Scientist: The target is ArrB, the iron-sulfur subunit of arsenate respiratory reductase from Shewanella sp.

Target sequence: MRLGMVIDLQKCVGCGGCSLACKTENNTNDGIHWSHHIATTEGTFPDVKYTYIPTLCNHCDDAPCVKVCPTGAMHKDKRGLTLQNNDECIGCKKCMNACPYGVISFNAATPHRRWQDDSEVVANGTVSPLMLLKRTGATATPNENPERGDTYPMIRPKRTTEKCTFCDHRLDKGLNPACVDACPSEARVIGDLDDPQSKVSQLIKLHKPMQLKPEAGTGPRVFYIRSFGVKTAY

Starting minibinder: GPSPEDEERKADFLEMTDHFIERIRRSKKLSPLMKRLFVAFFNEQKEIYKLLTDPKAVEAFEDFIEAVMKEVLKLM

This is the structural model for those sequences.
Amino acid sequence: MRLGMVIDLQKCVGCGGCSLACKTENNTNDGIHWSHHIATTEGTFPDVKYTYIPTLCNHCDDAPCVKVCPTGAMHKDKRGLTLQNNDECIGCKKCMNACPYGVISFNAATPHRRWQDDSEVVANGTVSPLMLLKRTGATATPNENPERGDTYPMIRPKRTTEKCTFCDHRLDKGLNPACVDACPSEARVIGDLDDPQSKVSQLIKLHKPMQLKPEAGTGPRVFYIRSFGVKTAY
Amino acid sequence: GPSPEDEERKADFLEMTDHFIERIRRSKKLSPLMKRLFVAFFNEQKEIYKLLTDPKAVEAFEDFIEAVMKEVLKLM
């Protein structure tokens, strides 16, 4: 099994919903995004062309981030996902430097919480964050997704790297990645690249797919179909 | 002479090592004796590392430190 993704660039409307869903699902700290985009503007007004390519970890077949990891924290699983055992990360950043796509983030500071103290927002009209947790039995505040903690730390500590996991915690439950479900135009399809009957395999066969930086030799497993012939380097 | 990028890399490696020392101190699996020995070891390696100037020697020493960190992680 080799899980991969196809993104249809003619269906993508450039709304950023995938990036917001990813941030909410994975509890990324301020300034950290696992989902990015390549946006280019070509030409001069009024003949301007705007191109938007949503990006994420490519979960590469020949992953440079795995090869350079000195502890083995970065590794491949049986589905072909590139995953990280956060407990084994020493924070050396070699994976960030080796990734040609710039999709690995580093936690330089203690994770910041949006709710900074235990005060009521409105006096006598709300409860404090700690009181809410006590009263409900919850282990986290409402603005953090506890299900991220199922397979990877819910909040990654200072001095560790982090990246897209293809929402492995959701895949374990038979669900799609959050970015797939959040797409309003259904531009994103996940599936098994080794299964010729999978939707991803059929789309790749039907269209002439593009991959980001194919010359890097990483074997990226995110494919883009129906591109508009963008002149800028991918 | 070392480049600005080389000096930034060394400073970051020292910061990484200090963070690893704090992980050792906070470990619930390591005995107090083992904590003292590993902390002393990494502090000594930091001092040796600061004196290295040859880029190949710096890289080889970093690889050594990282390999030891990998072995210590198995005990934590």

All structures and outcomes here are computed predictions, not measurements.

True or false: changing the binder's Glu8 to Ala and Glu66 to Tyr strengthens predicted binding.

Colleague: True, predicted binding improves, and both enter the baseline. Tyr66 gives up glutamate's salt bridge to target Lys94, still rests against target Pro70 and Ile90, and also reaches Cys92. A ring may suit that largely nonpolar patch. Position 8 has no stable contact, but this trial cannot separate the substitutions.

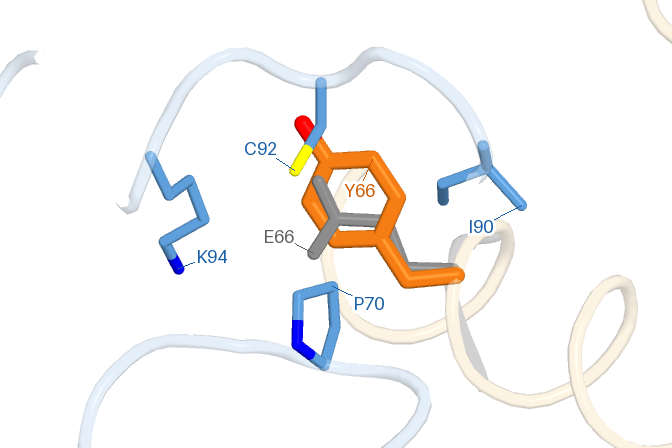
Binder Glu66 to Tyr, with the old side chain gray, the new one orange, and target Pro70, Ile90, Cys92 and Lys94 blue. Only one of the repeated predictions is pictured each time, with dashes for its possible hydrogen bonds; only those that persist from model to model count as bonds in the text.

Scientist: How does binding shift, if at all, with binder Leu73 to Thr?

Colleague: It shifts downward in the prediction. Leu73 lies against target Glu88, and with threonine the binder has no reliable placement. The shorter, more polar side chain may cover that surface poorly.

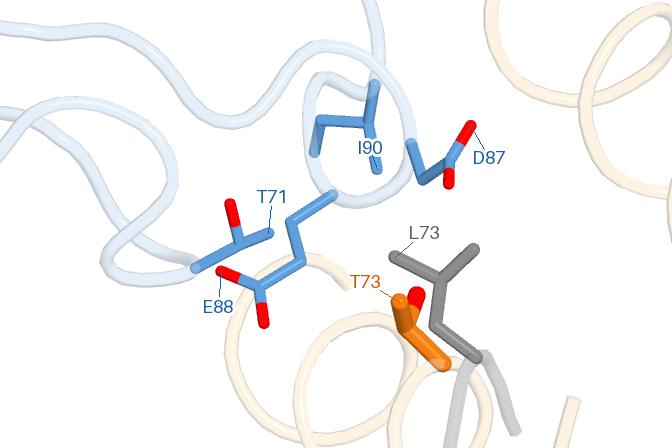
Binder Leu73 to Thr, with target Thr71, Asp87, Glu88 and Ile90.

Scientist: In which direction do binder Ala8 to Glu, Leu37 to Ala and Tyr66 to Glu push binding?

Colleague: Nowhere; predicted binding stays about level. Glu66 regains the salt bridge to target Lys94 and loses target Cys92, while positions 8 and 37 make no lasting contact. Since this undoes the earlier pair without evident cost, tyrosine's contribution is uncertain here.

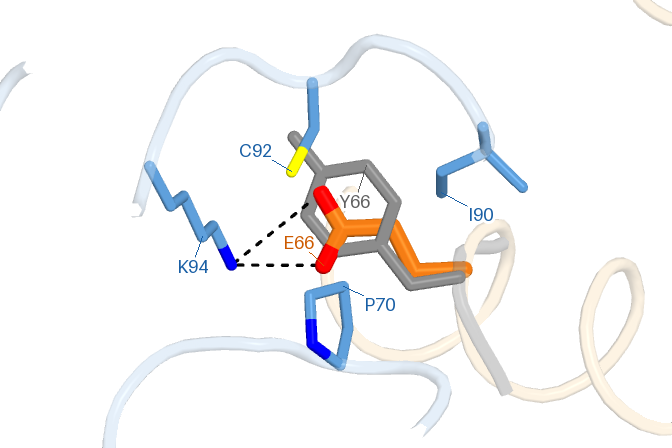
Binder Tyr66 to Glu, with target Pro70, Ile90, Cys92 and Lys94.

Scientist: Tell me whether Tyr66 to His leaves the binder better or worse than the baseline.

Colleague: Neither; modelled binding looks about equal, so tyrosine stays. Histidine covers the same target residues, Pro70, Ile90 and Cys92, suggesting that a smaller ring can serve. Binder Asp12 also settles against target Lys93.

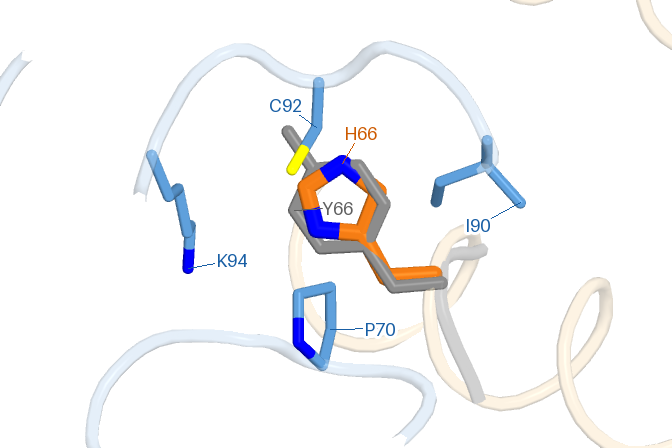
Binder Tyr66 to His, with target Pro70, Ile90, Cys92 and Lys94.

Scientist: True or false: binder Lys10 to Ala strengthens binding.

Colleague: True, predicted binding improves slightly, and Ala10 joins the baseline. Neither residue at this first-helix position consistently touches the target, so contacts don't explain the gain.

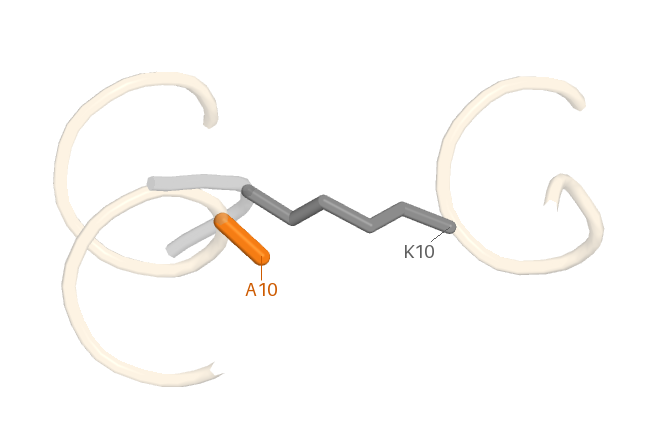
Binder Lys10 to Ala, with no target residue close enough to draw.

Scientist: Could you tell me how binding shifts with binder Met16 to Lys, Arg23 to Lys and Tyr66 to His?

Colleague: It shifts far downward in the prediction, leaving no dependable pose. Met16 had nestled against target Ile90, Gly91, Cys92 and Arg159, while Arg23 hydrogen-bonded to the backbone of target Asp87 and Cys89. Histidine was tolerated earlier, so suspicion falls on the lysines: one would put positive charge near target Arg159, and the other lacks arginine's forked hydrogen-bonding group.

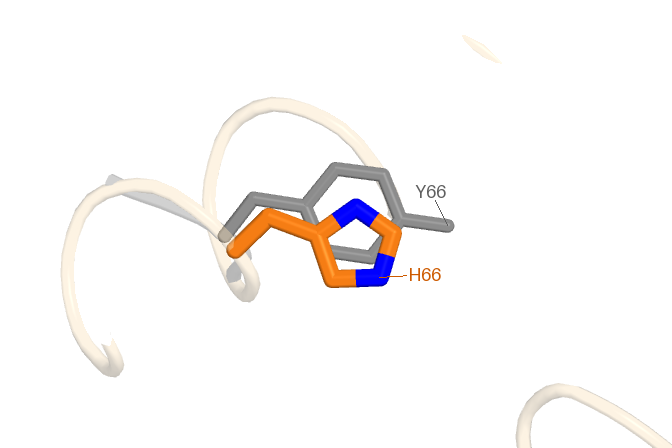
Binder Tyr66 to His, with the old binder laid onto the new pose and no target residue nearby.

Scientist: Which way do binder His19 to Asp and Lys70 to Asn push binding?

Colleague: Downward, as modelled. Asp19 still touches target Arg159 but loses the hydrogen bond to the backbone of target Lys158. Asn70 keeps the contact with target Thr71, and binder Asp12 gains packing against target Lys93. The lost bond is a plausible cause, though neither substitution is isolated.

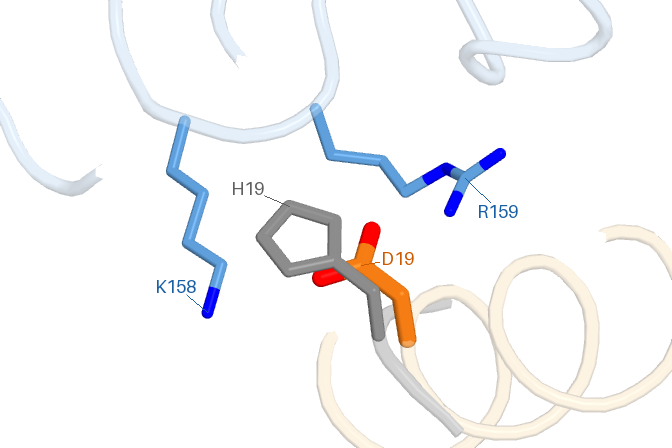
Binder His19 to Asp, with target Lys158 and Arg159.

Scientist: Does Arg9 to Glu leave the binder better or worse than the baseline?

Colleague: Worse, by prediction. Neither residue holds a target contact, but binder His19 loses its hydrogen bond to the backbone of target Lys158. The charge reversal may act indirectly, by changing how the first helix sits.

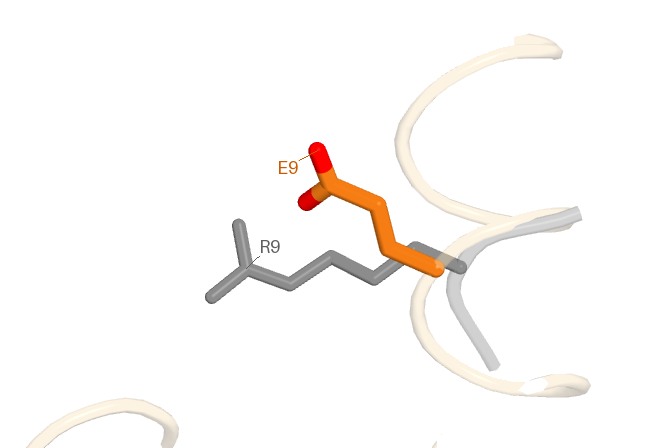
Binder Arg9 to Glu, with no target residue nearby.

Scientist: True or false: binder His19 to Gln with Phe20 to Met strengthens binding.

Colleague: False; predicted binding gets far weaker, and the docking becomes uncertain. His19 had engaged target Lys158 and Arg159, and Phe20 leaned on target Ile90. Flexible chains may fit less snugly than these rings, though either substitution could be responsible.

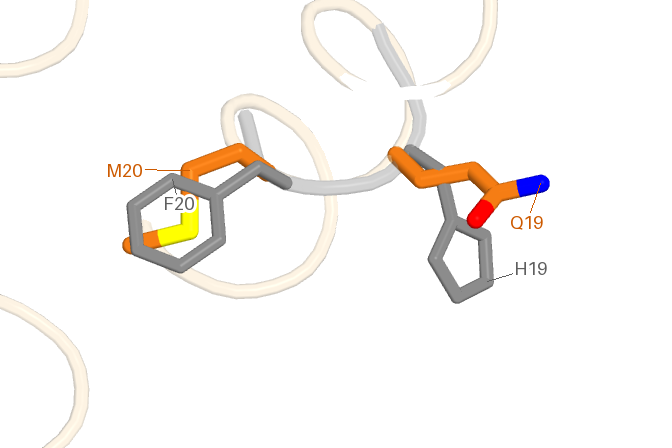
Binder His19 to Gln and Phe20 to Met, with the old binder laid onto the new pose and no target residue nearby.

Scientist: How does binding shift, if at all, with binder Asp12 to Trp and Leu73 to His?

Colleague: Sharply downward in the prediction, with no trustworthy pose. Asp12 had formed salt bridges with target Lys93 and Arg159, which bulky, uncharged tryptophan cannot do. Leu73 had rested on target Thr71 and Glu88, where histidine may fit differently. Their shares of the loss are unknown.

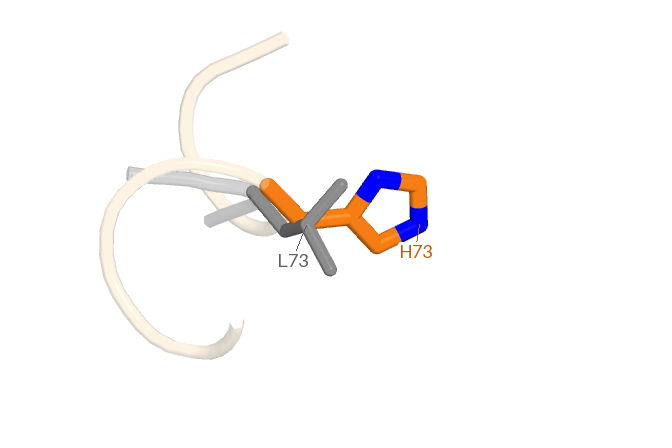
Binder Leu73 to His, with the old binder laid onto the new pose and no target residue nearby.

Scientist: In which direction does binder Ser27 to Asn push binding?

Colleague: Downward, as computed. This loop position has no persistent target contact before or after, so the interface offers no explanation.

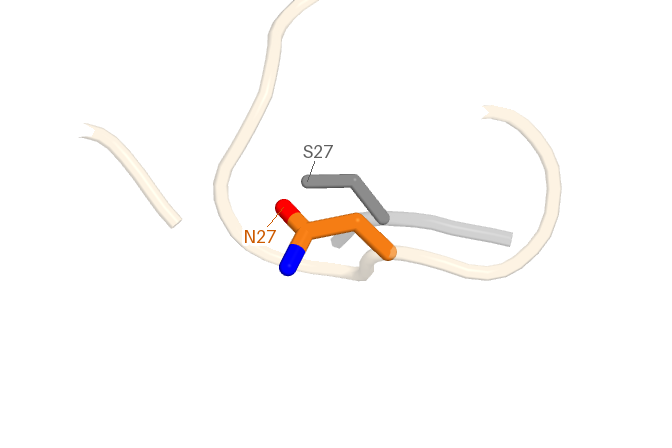
Binder Ser27 to Asn, with no target residue nearby.

Scientist: Tell me whether Met16 to Ile leaves the binder better or worse.

Colleague: Far worse in predicted binding, with no reliable placement. Methionine fits against target Ile90, Gly91, Cys92 and Arg159. Isoleucine is also nonpolar but is shorter and branched. Together with the lysine trial, this suggests a preference for a long, flexible, uncharged chain.

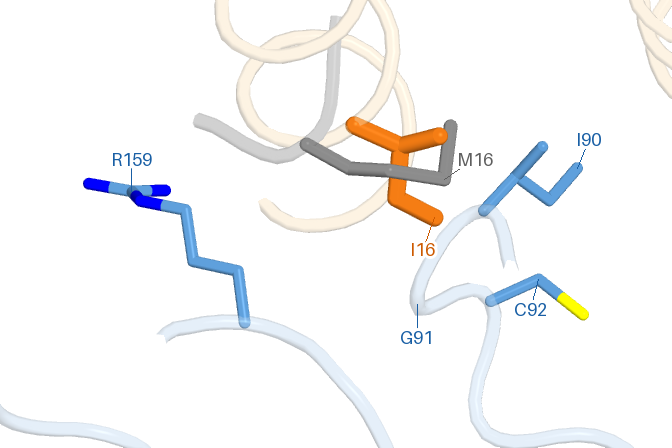
Binder Met16 to Ile, with target Ile90, Gly91, Cys92 and Arg159.

Scientist: True or false: binder Asp12 to Ser, Phe20 to Tyr and Asp63 to Gln together strengthen binding.

Colleague: False; modelled binding is much weaker, and the pose is uncertain. The substitutions remove the charges pairing Asp12 with target Lys93 and Arg159, and Asp63 with target Lys94. They also add a hydroxyl to the ring that met target Ile90. Any of these could contribute.

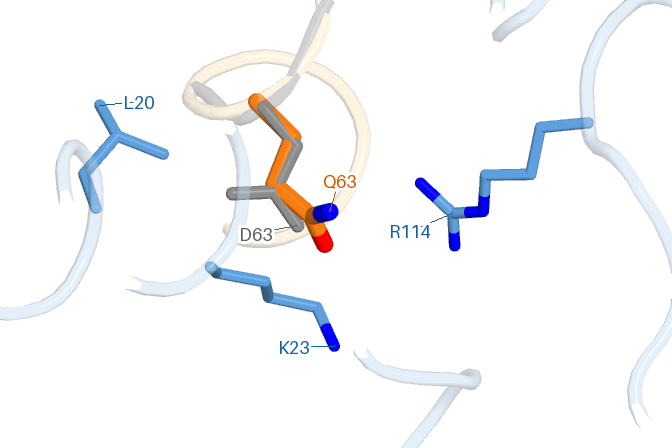
Binder Asp63 to Gln, with the old binder laid onto the new pose, beside target Leu20, Lys23 and Arg114.

Scientist: Could you tell me how binding shifts with binder Ser27 to Asn, Leu33 to Glu and Leu37 to Met?

Colleague: It shifts upward in the prediction, and all three enter the baseline. None touches the target steadily, so contacts leave this unexplained. Asn27 alone did worse, which suggests that one or both second-helix substitutions offset or alter its effect.

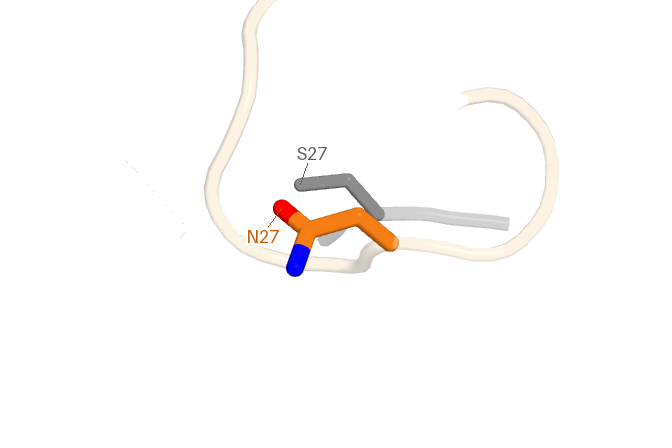
Binder Ser27 to Asn, with no target residue close enough to draw.

Scientist: Which way does binder Tyr66 to Glu, by itself, push binding?

Colleague: Downward, as predicted. Glutamate keeps target Pro70 and Ile90 and forms a salt bridge with Lys94, but loses the ring's packing against target Cys92 and Lys94. With the substitution isolated, broad packing appears worth more than the charge pair, at least in this baseline.

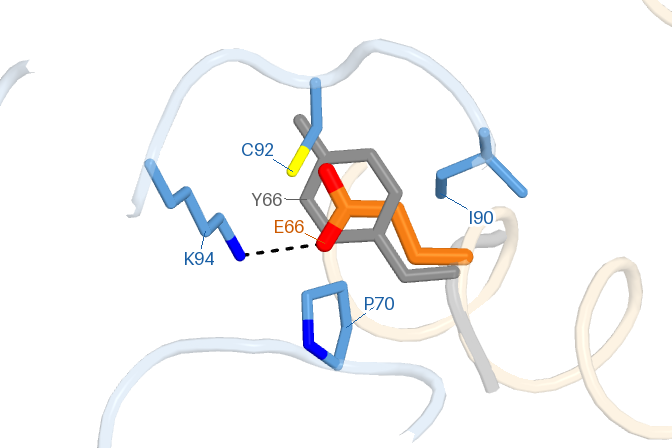
Binder Tyr66 to Glu, with target Pro70, Ile90, Cys92 and Lys94.

Scientist: Does Ala57 to Glu leave the binder better or worse than the baseline?

Colleague: Slightly better in predicted binding, so Glu57 is kept. This third-helix position has no stable target contact either way, leaving the reason unclear.

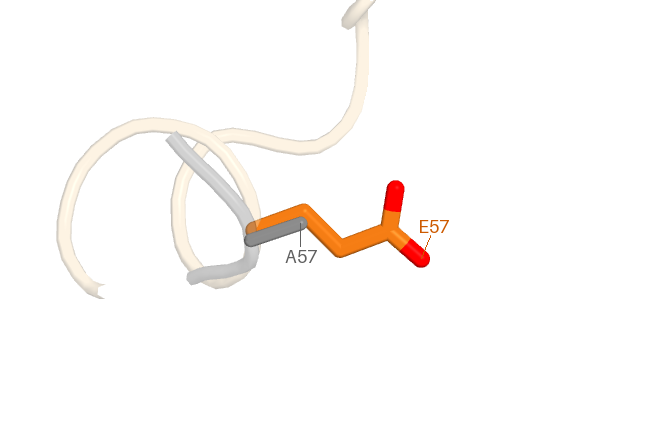
Binder Ala57 to Glu, with no target residue nearby.

Scientist: True or false: binder Glu15 to Tyr with Met69 to Phe strengthens binding.

Colleague: False; predicted binding gets far weaker, without a dependable pose. Glu15 had a salt bridge to target Arg159, and Met69 lay against target Ile90. The lost charge, crowding by a rigid ring, or both may be responsible.

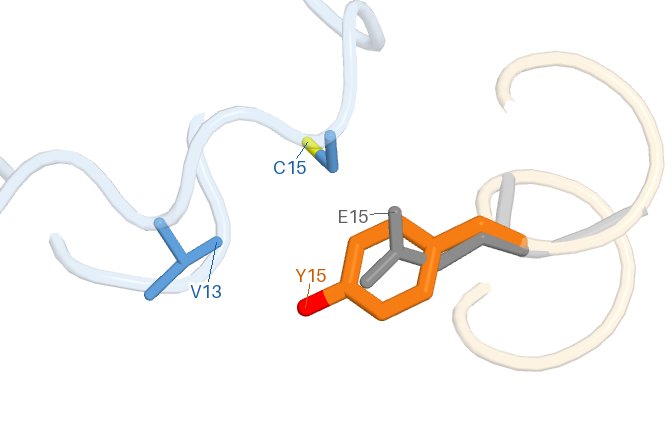
Binder Glu15 to Tyr, with the old binder laid onto the new pose, beside target Val13 and Cys15.

Scientist: Which design comes out best overall?

Colleague: This one: GPSPEDEARAADFLEMTDHFIERIRRNKKLSPEMKRMFVAFFNEQKEIYKLLTDPKEVEAFEDFIYAVMKEVLKLM

It carries Glu8 to Ala, Lys10 to Ala, Ser27 to Asn, Leu33 to Glu, Leu37 to Met, Ala57 to Glu and Glu66 to Tyr. Its predicted binding is far better than the starting design's, with moderate confidence in the interface.

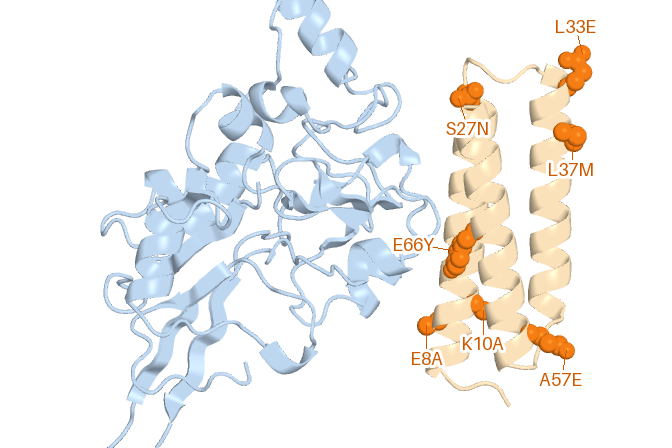
The final complex, with the target pale blue, the binder pale orange and side chains that differ from the start as orange spheres.

Scientist: What does this target want from a binder?

Colleague: The predictions favor nonpolar packing around target Ile90, supplied by binder Met16, Phe20, Met69 and a ring at 66, where tyrosine and histidine fare similarly. Binder Leu73 extends the contact to target Glu88. They also favor keeping acids opposite the target's positive charges: binder Asp12 facing Lys93 and Arg159, Glu15 facing Arg159, and Asp63 facing Lys94. Binder His19 and Arg23 add hydrogen bonds to the target's backbone.

Single substitutions argue against Ile16, Thr73, Glu9 and, in the later baseline, Glu66 in the binder. Removing the interface acids or replacing the backbone-bonding residues also looks unfavorable, though that evidence comes from combined substitutions. Positions outside the interface matter too, and are best judged in context, since Asn27 is disfavored alone yet belongs to a favored combination.